Interviewer: The target is the PTS sugar transporter subunit IIA from Desulfovibrionales.

Target sequence: MNLSEYTHKNQIIEELSARTKNEVLAELIKPLTEKYSFLNQKEVYDVLLTRENLGTTGIGDGVAIPHGKLEHLDQVLLVTARSSSGVDFAALDHKLVHIFFLVLAPEKSAGKHLKILAFISRMLQNQAFRDAYMRARDRDELWNLINKT

Starting binder: MTELAKKFLKAIKEIKPENFSSEDLEIPIEMMKEVLKKGKYSKEEINELVKTHILIILGMYLDVFKKELEKHKPNLSPETVKFLEELIKEME

Predicted starting complex, target first:
Amino acid sequence: MNLSEYTHKNQIIEELSARTKNEVLAELIKPLTEKYSFLNQKEVYDVLLTRENLGTTGIGDGVAIPHGKLEHLDQVLLVTARSSSGVDFAALDHKLVHIFFLVLAPEKSAGKHLKILAFISRMLQNQAFRDAYMRARDRDELWNLINKT
Amino acid sequence: MTELAKKFLKAIKEIKPENFSSEDLEIPIEMMKEVLKKGKYSKEEINELVKTHILIILGMYLDVFKKELEKHKPNLSPETVKFLEELIKEME
Repeated sequence: MNLSEYTHKNQIIEELSARTKNEVLAELIKPLTEKYSFLNQKEVYDVLLTRENLGTTGIGDGVAIPHGKLEHLDQVLLVTARSSSGVDFAALDHKLVHIFFLVLAPEKSAGKHLKILAFISRMLQNQAFRDAYMRARDRDELWNLINKT
Repeated sequence: MTELAKKFLKAIKEIKPENFSSEDLEIPIEMMKEVLKKGKYSKEEINELVKTHILIILGMYLDVFKKELEKHKPNLSPETVKFLEELIKEME
């Protein structure tokens, strides 16, 4: 699987300004609403927050995978973002989250979103990948790292 | 959500081969389903949410889960086995 099929260089946030969980969810959406005029910030935010309230997607080891489904999508959309200082995302291991992968899927994705979520989770399990992600100097290096997977 | 889901997620992260039992898999799944029912979701929405939530966690511990599932499969309900095997297949 190549994650570059679901994202673009402009959907990489090199450094988050967000300091809270809710601010992170809102900031992750911005590259998508800037690129896709049919996406509504409030609608996407409400979907992500509703899903997050059922159980944190901060799965431990400094990573989170916020996700949700939208009726008006015809493809999976992916955003990744870094927080060097970390965000309190209510992670399962009670540690700050530094690496975010947002996944927005069509309502009728026929299980493709599950395969993408599984791939991202397996990739983020790898400590060498997490270390390389945090050492990346800029957006281009982050993009190259994602393309190798 | 909170206490039940926290116990469930902690139990999954702390599973070890020497301490694993059939109840370790069924109880967390049933607890998650009960929490989601109170949120006024359809049966299909509950199944989807449980699948995605377990799947992102299983990605972190897939090899351990595969070994433990095979060992404890006879002691798990058929519904639980089918559910977990479908998730593992999606991750492979």

Designer: Every structure and binding outcome discussed here is computed, not measured.

Interviewer: What do E48I and L49E do in the binder's third helix?

Designer: The variant is predicted to bind more weakly and has no reliable pose. Binder E48 loses the charge behind its salt bridge to target K69 and its hydrogen bond to target H113, while an acid replaces the leucine against target L54. Either mismatch could be responsible.

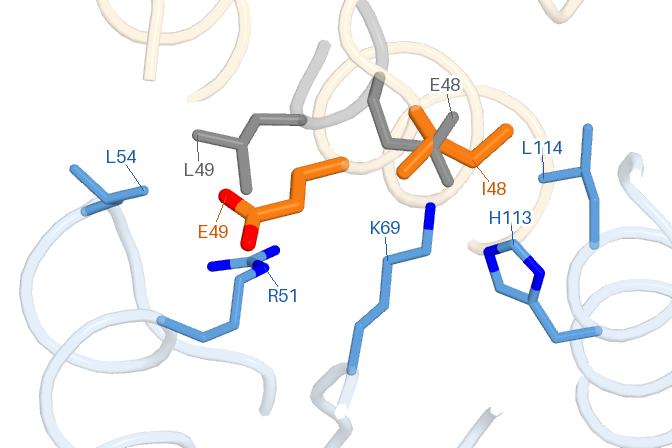
E48I and L49E with target R51, L54, K69, H113 and L114, showing old side chains in gray, new ones in orange and target residues in blue. Throughout, dashed lines are the polar contacts of just the one model drawn; the text follows the consensus of the predictions, so the two can differ.

Interviewer: What about L55Y in that helix, with G59Y in the following loop?

Designer: That pair comes out behind in the prediction, with its placement uncertain. Binder L55 originally rests on target L114, L117 and A118, and G59 skims target S121, R122 and Q125. Two bulky rings may crowd this target helix.

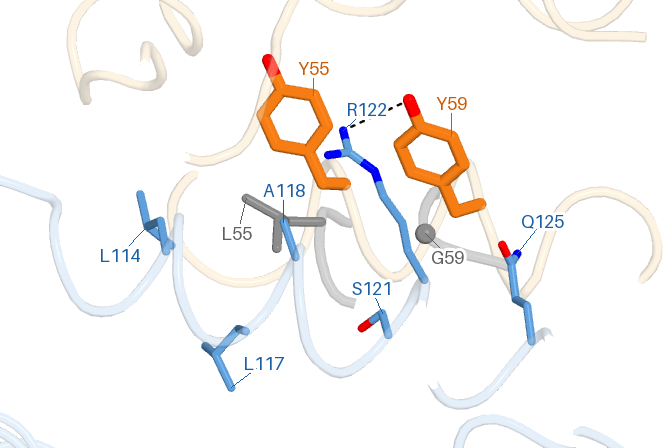
L55Y and G59Y with target L114, L117, A118, S121, R122 and Q125.

Interviewer: And L58I, in helix 3?

Designer: It underperforms in silico and yields no dependable pose. Binder L58 has no consistent target contact, so the contacts leave this unexplained.

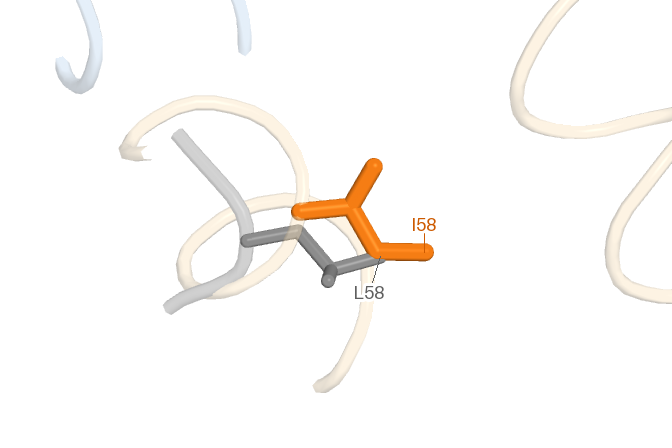
L58I, with no target residue close enough to draw.

Interviewer: How does M60R in the loop fare, with E68Q in helix 4?

Designer: This variant is predicted to bind better, and both substitutions carry forward. Binder M60 lay against target I59, D61 and Q125; R60 keeps only Q125, and position 68 stays off the interface. Elsewhere, binder K13 gains a salt bridge to target D61, A5 meets target L92, and E90 meets target L114, while binder L36 and L62 lose their packing on target L54 and R122, respectively. The benefit may come from this resettling, though neither substitution can be credited alone.

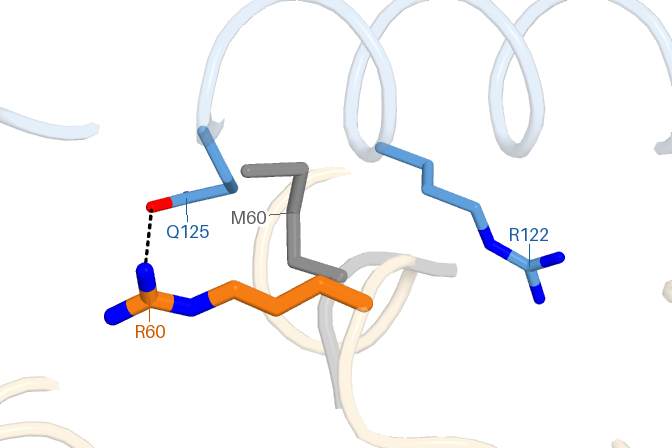
M60R with target R122 and Q125, the old binder overlaid on the new pose.

Interviewer: What happens with I56Q in helix 3?

Designer: Predicted binding is far weaker than for the best design so far, and no convincing pose emerges. Binder I56 nestles among target T57, I59, I65 and L117, with a backbone hydrogen bond to target S121. A polar amide probably suits that largely greasy pocket poorly.

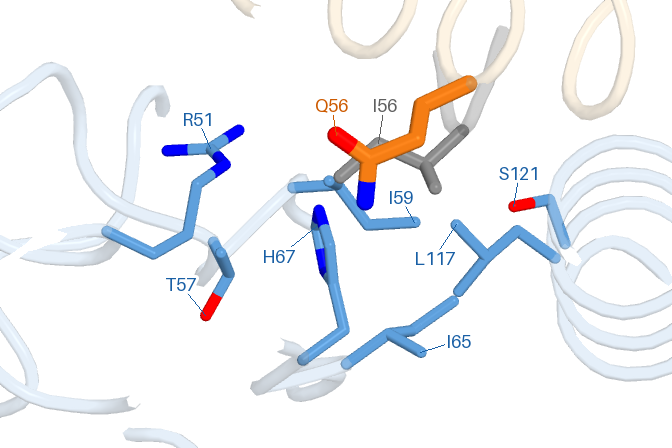
I56Q with target T57, I59, I65, L117 and S121.

Interviewer: And K13Y in helix 1, with E92K at the binder's tail?

Designer: The variant is predicted to bind worse, without a settled pose. Tyrosine cannot keep the salt bridge to target D61. Binder E92 only grazes target K115, but a lysine there could add repulsion.

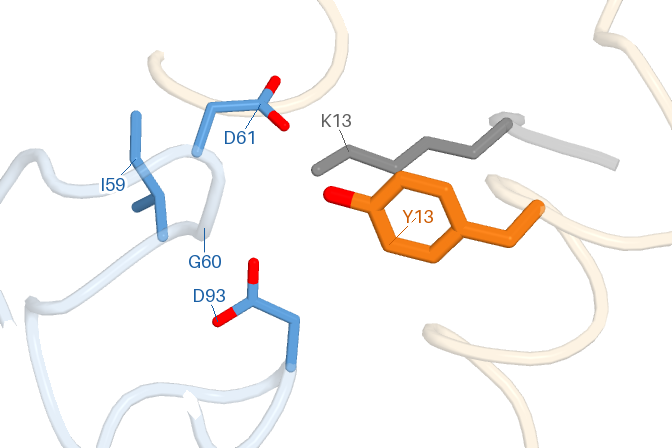
K13Y on the earlier design's pose, with target I59, G60, D61 and D93.

Interviewer: What does E92R do alone?

Designer: It falls far behind in the prediction, and its docking is uncertain. Reversing the charge near target K115 may be unfavorable, although such a faint contact hardly explains so large a loss.

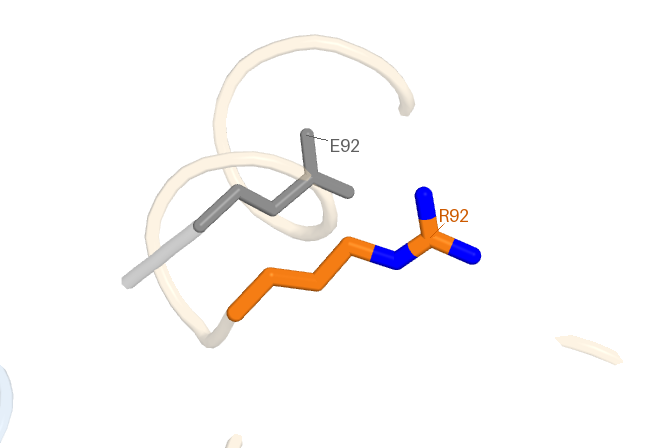
E92R, with no target residue near enough to show.

Interviewer: How about L62M in helix 4 and E90V in helix 5?

Designer: Together they underperform in silico, leaving no trustworthy pose. Binder L62 now just brushes target R122, while E90 lies against target L114. Valine is shorter and less comfortable in helices, but its effect cannot be separated from the methionine's.

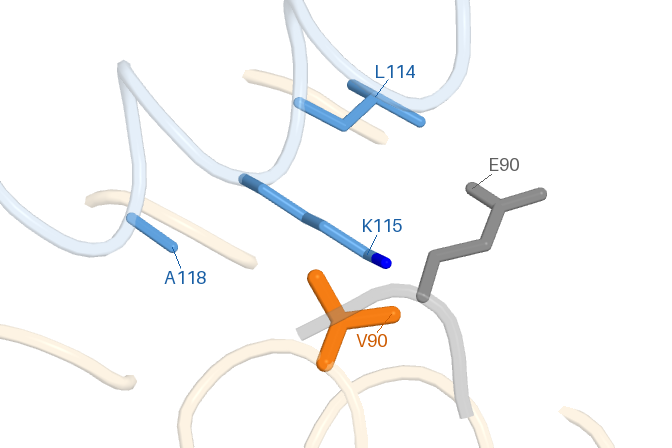
E90V with target L114, K115 and A118.

Interviewer: And N47K, in helix 3?

Designer: It is predicted to bind much more tightly and becomes the best design so far. Neither side chain makes steady target contact, so the effect appears indirect, perhaps through charge or lysine's greater preference for helices. Binder L58 gains a backbone hydrogen bond to target Q125, and M91 shifts from target A118 to L114 and K115. Binder L55 gives up target L117 and A118.

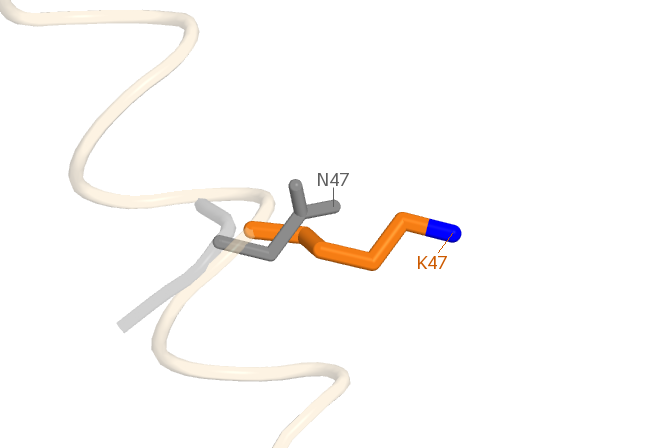
N47K, with no target residue within drawing range.

Interviewer: What do R60F and Y61S do in the loop after helix 3?

Designer: They come out far behind in the prediction, with no clear placement. Binder R60 by now rests on target R122 and Q125, with a backbone hydrogen bond to the latter, which binder Y61 touches lightly. Replacing both side chains may disturb the loop's fit.

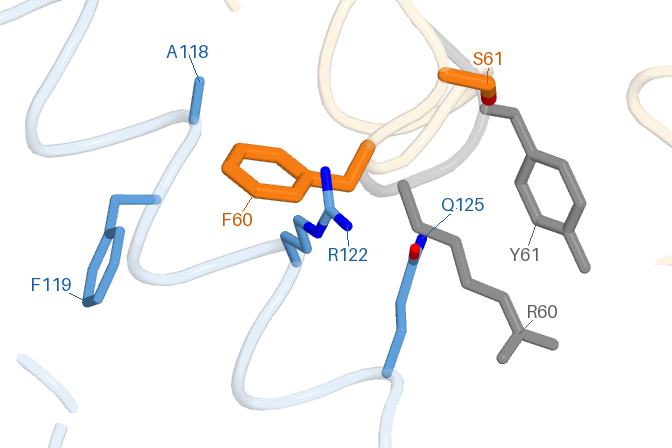
R60F and Y61S on the earlier design's pose, with target A118, F119, R122 and Q125.

Interviewer: What about K38F in helix 2, with E90V?

Designer: This variant is predicted to bind far worse. Binder F38 gains contact with target L54, and V90 still meets target L114. However, binder M91 loses target L114 and K115, and L58 loses its bond to target Q125. The added hydrophobic contact apparently does not compensate.

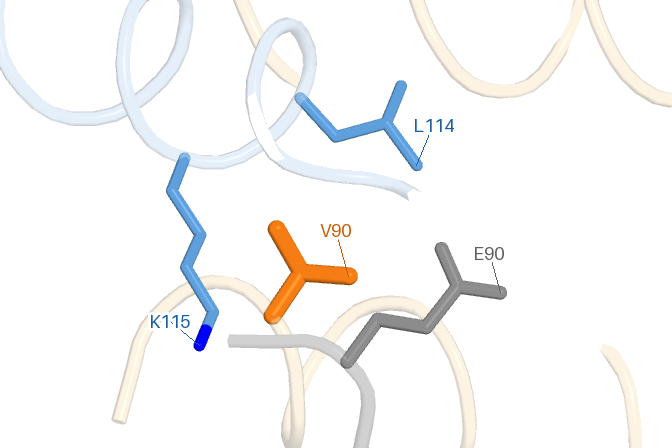
E90V with target L114 and K115, the old binder overlaid on the new pose.

Interviewer: And E90R alone?

Designer: It underperforms badly in silico. Binder R90 leaves target L114 and only skims K115, whose like charge may repel it. Binder M91 also loses target L114, and I57 and L58 lose their backbone bonds to target Q125. Those losses seem to outweigh a new salt bridge from binder R60 to target D61 and M91's return to target A118.

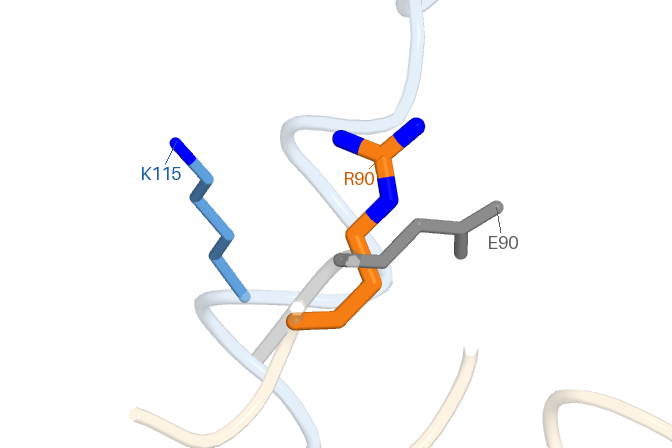
E90R with target K115, the old binder overlaid on the new pose.

Interviewer: What if E90R comes with A5N in helix 1?

Designer: Predicted binding is again far weaker than for the best design so far, now without a credible pose. Besides the charge reversal, a polar amide replaces binder A5's methyl group against target L92, plausibly a poor match.

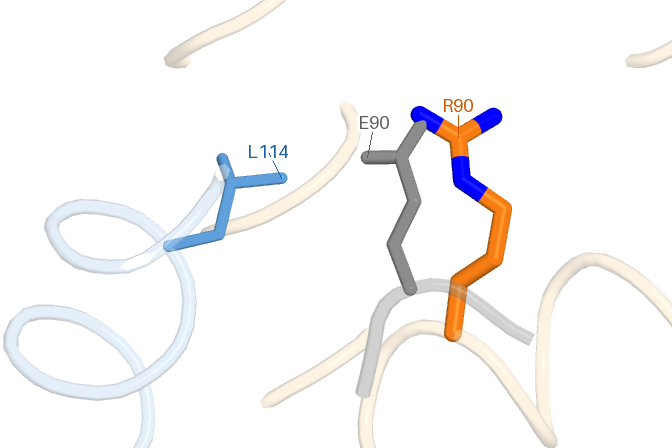
E90R on the earlier design's pose, with target L114.

Interviewer: How do E48A and E92R fare?

Designer: They land far behind in the prediction, with the pose unresolved. Alanine cannot reproduce binder E48's polar bonds to target K69 and H113. But E92R is costly alone, so alanine's share is unknown.

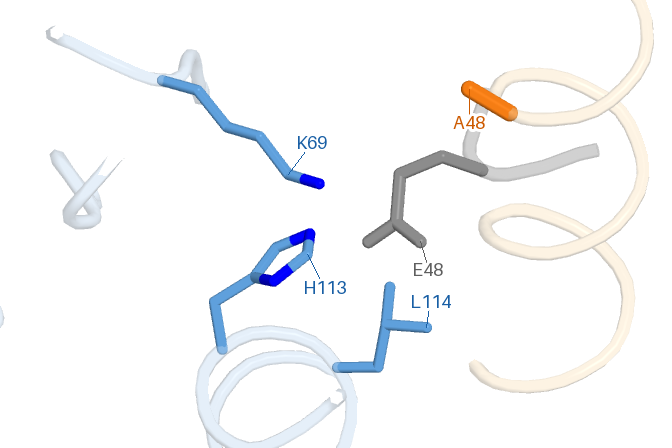
E48A with target K69, H113 and L114.

Interviewer: And A5L with T52D, in helices 1 and 3?

Designer: The pair is predicted to bind much more weakly. Binder D52 keeps threonine's hydrogen bond and packing with target H67 and adds a salt bridge to target R51, but loses target L117. Binder positions 5 and 6 both leave target L92, and I57 loses its bond to target Q125. Burying a charge may cost more than the bridge returns, or the larger leucine may displace helix 1.

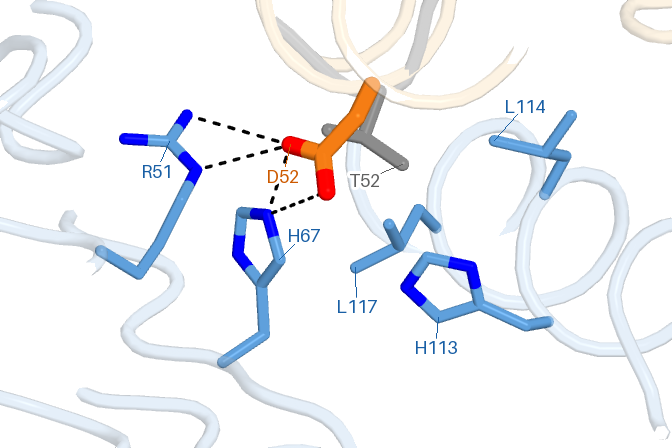
T52D with target R51, H67, H113, L114 and L117.

Interviewer: What does L58I do on the best design so far?

Designer: It is predicted to bind worse here too. Binder position 58 loses its backbone bond to target Q125, while M91 regains target A118. Isoleucine branches close to the backbone and may distort the helix end, which could apply in both settings.

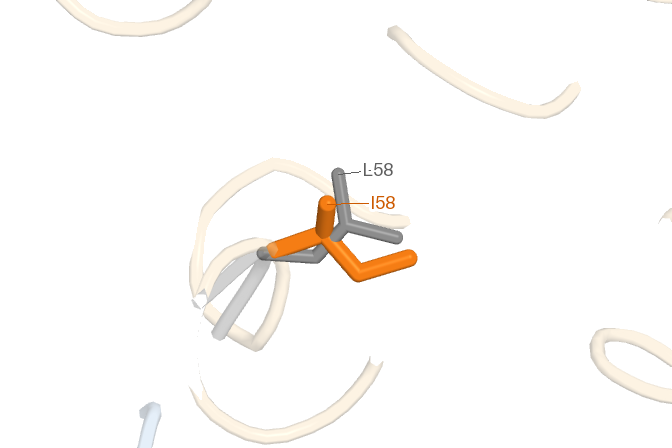
L58I, with no target residue close enough to appear.

Interviewer: Which design is best overall, and what does this target want?

Designer: The one carrying N47K, M60R and E68Q, which is predicted to bind far better than the start, with a confidently modelled interface.

Final binder: MTELAKKFLKAIKEIKPENFSSEDLEIPIEMMKEVLKKGKYSKEEIKELVKTHILIILGRYLDVFKKQLEKHKPNLSPETVKFLEELIKEME

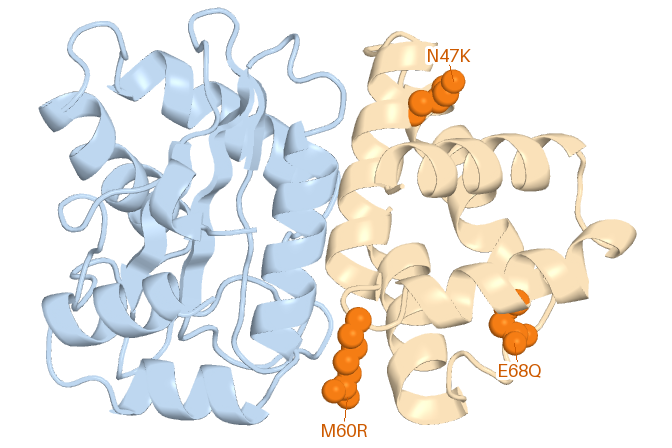
The final complex, with the target pale blue, the binder pale orange and side chains that differ from the start as orange spheres.

Designer: The predictions favor an interface centered on binder helix 3. Hydrophobic I56 fills the pocket of target T57, I59, I65 and L117, flanked by binder L49 on target L54 and L55 on target L114. Polar partners complete it: acidic E48 for target K69 and H113, neutral T52 for target H67, and H53 for target R51.

Around that core, they favor small A5 against target L92, positive K13 beside target D61, L58 and R60 at target Q125, and E90 and M91 on target L114. Lysine is preferred at binder position 47 despite lacking steady contact.

They disfavor a polar side chain at binder position 56, isoleucine at 58, and arginine at 90 or 92, near target K115. Cautions against bulky rings at binder positions 55, 59 and 60, or acids at 49 and 52, are less certain because they rest on paired substitutions, as do the preferences at 5, 13 and 48.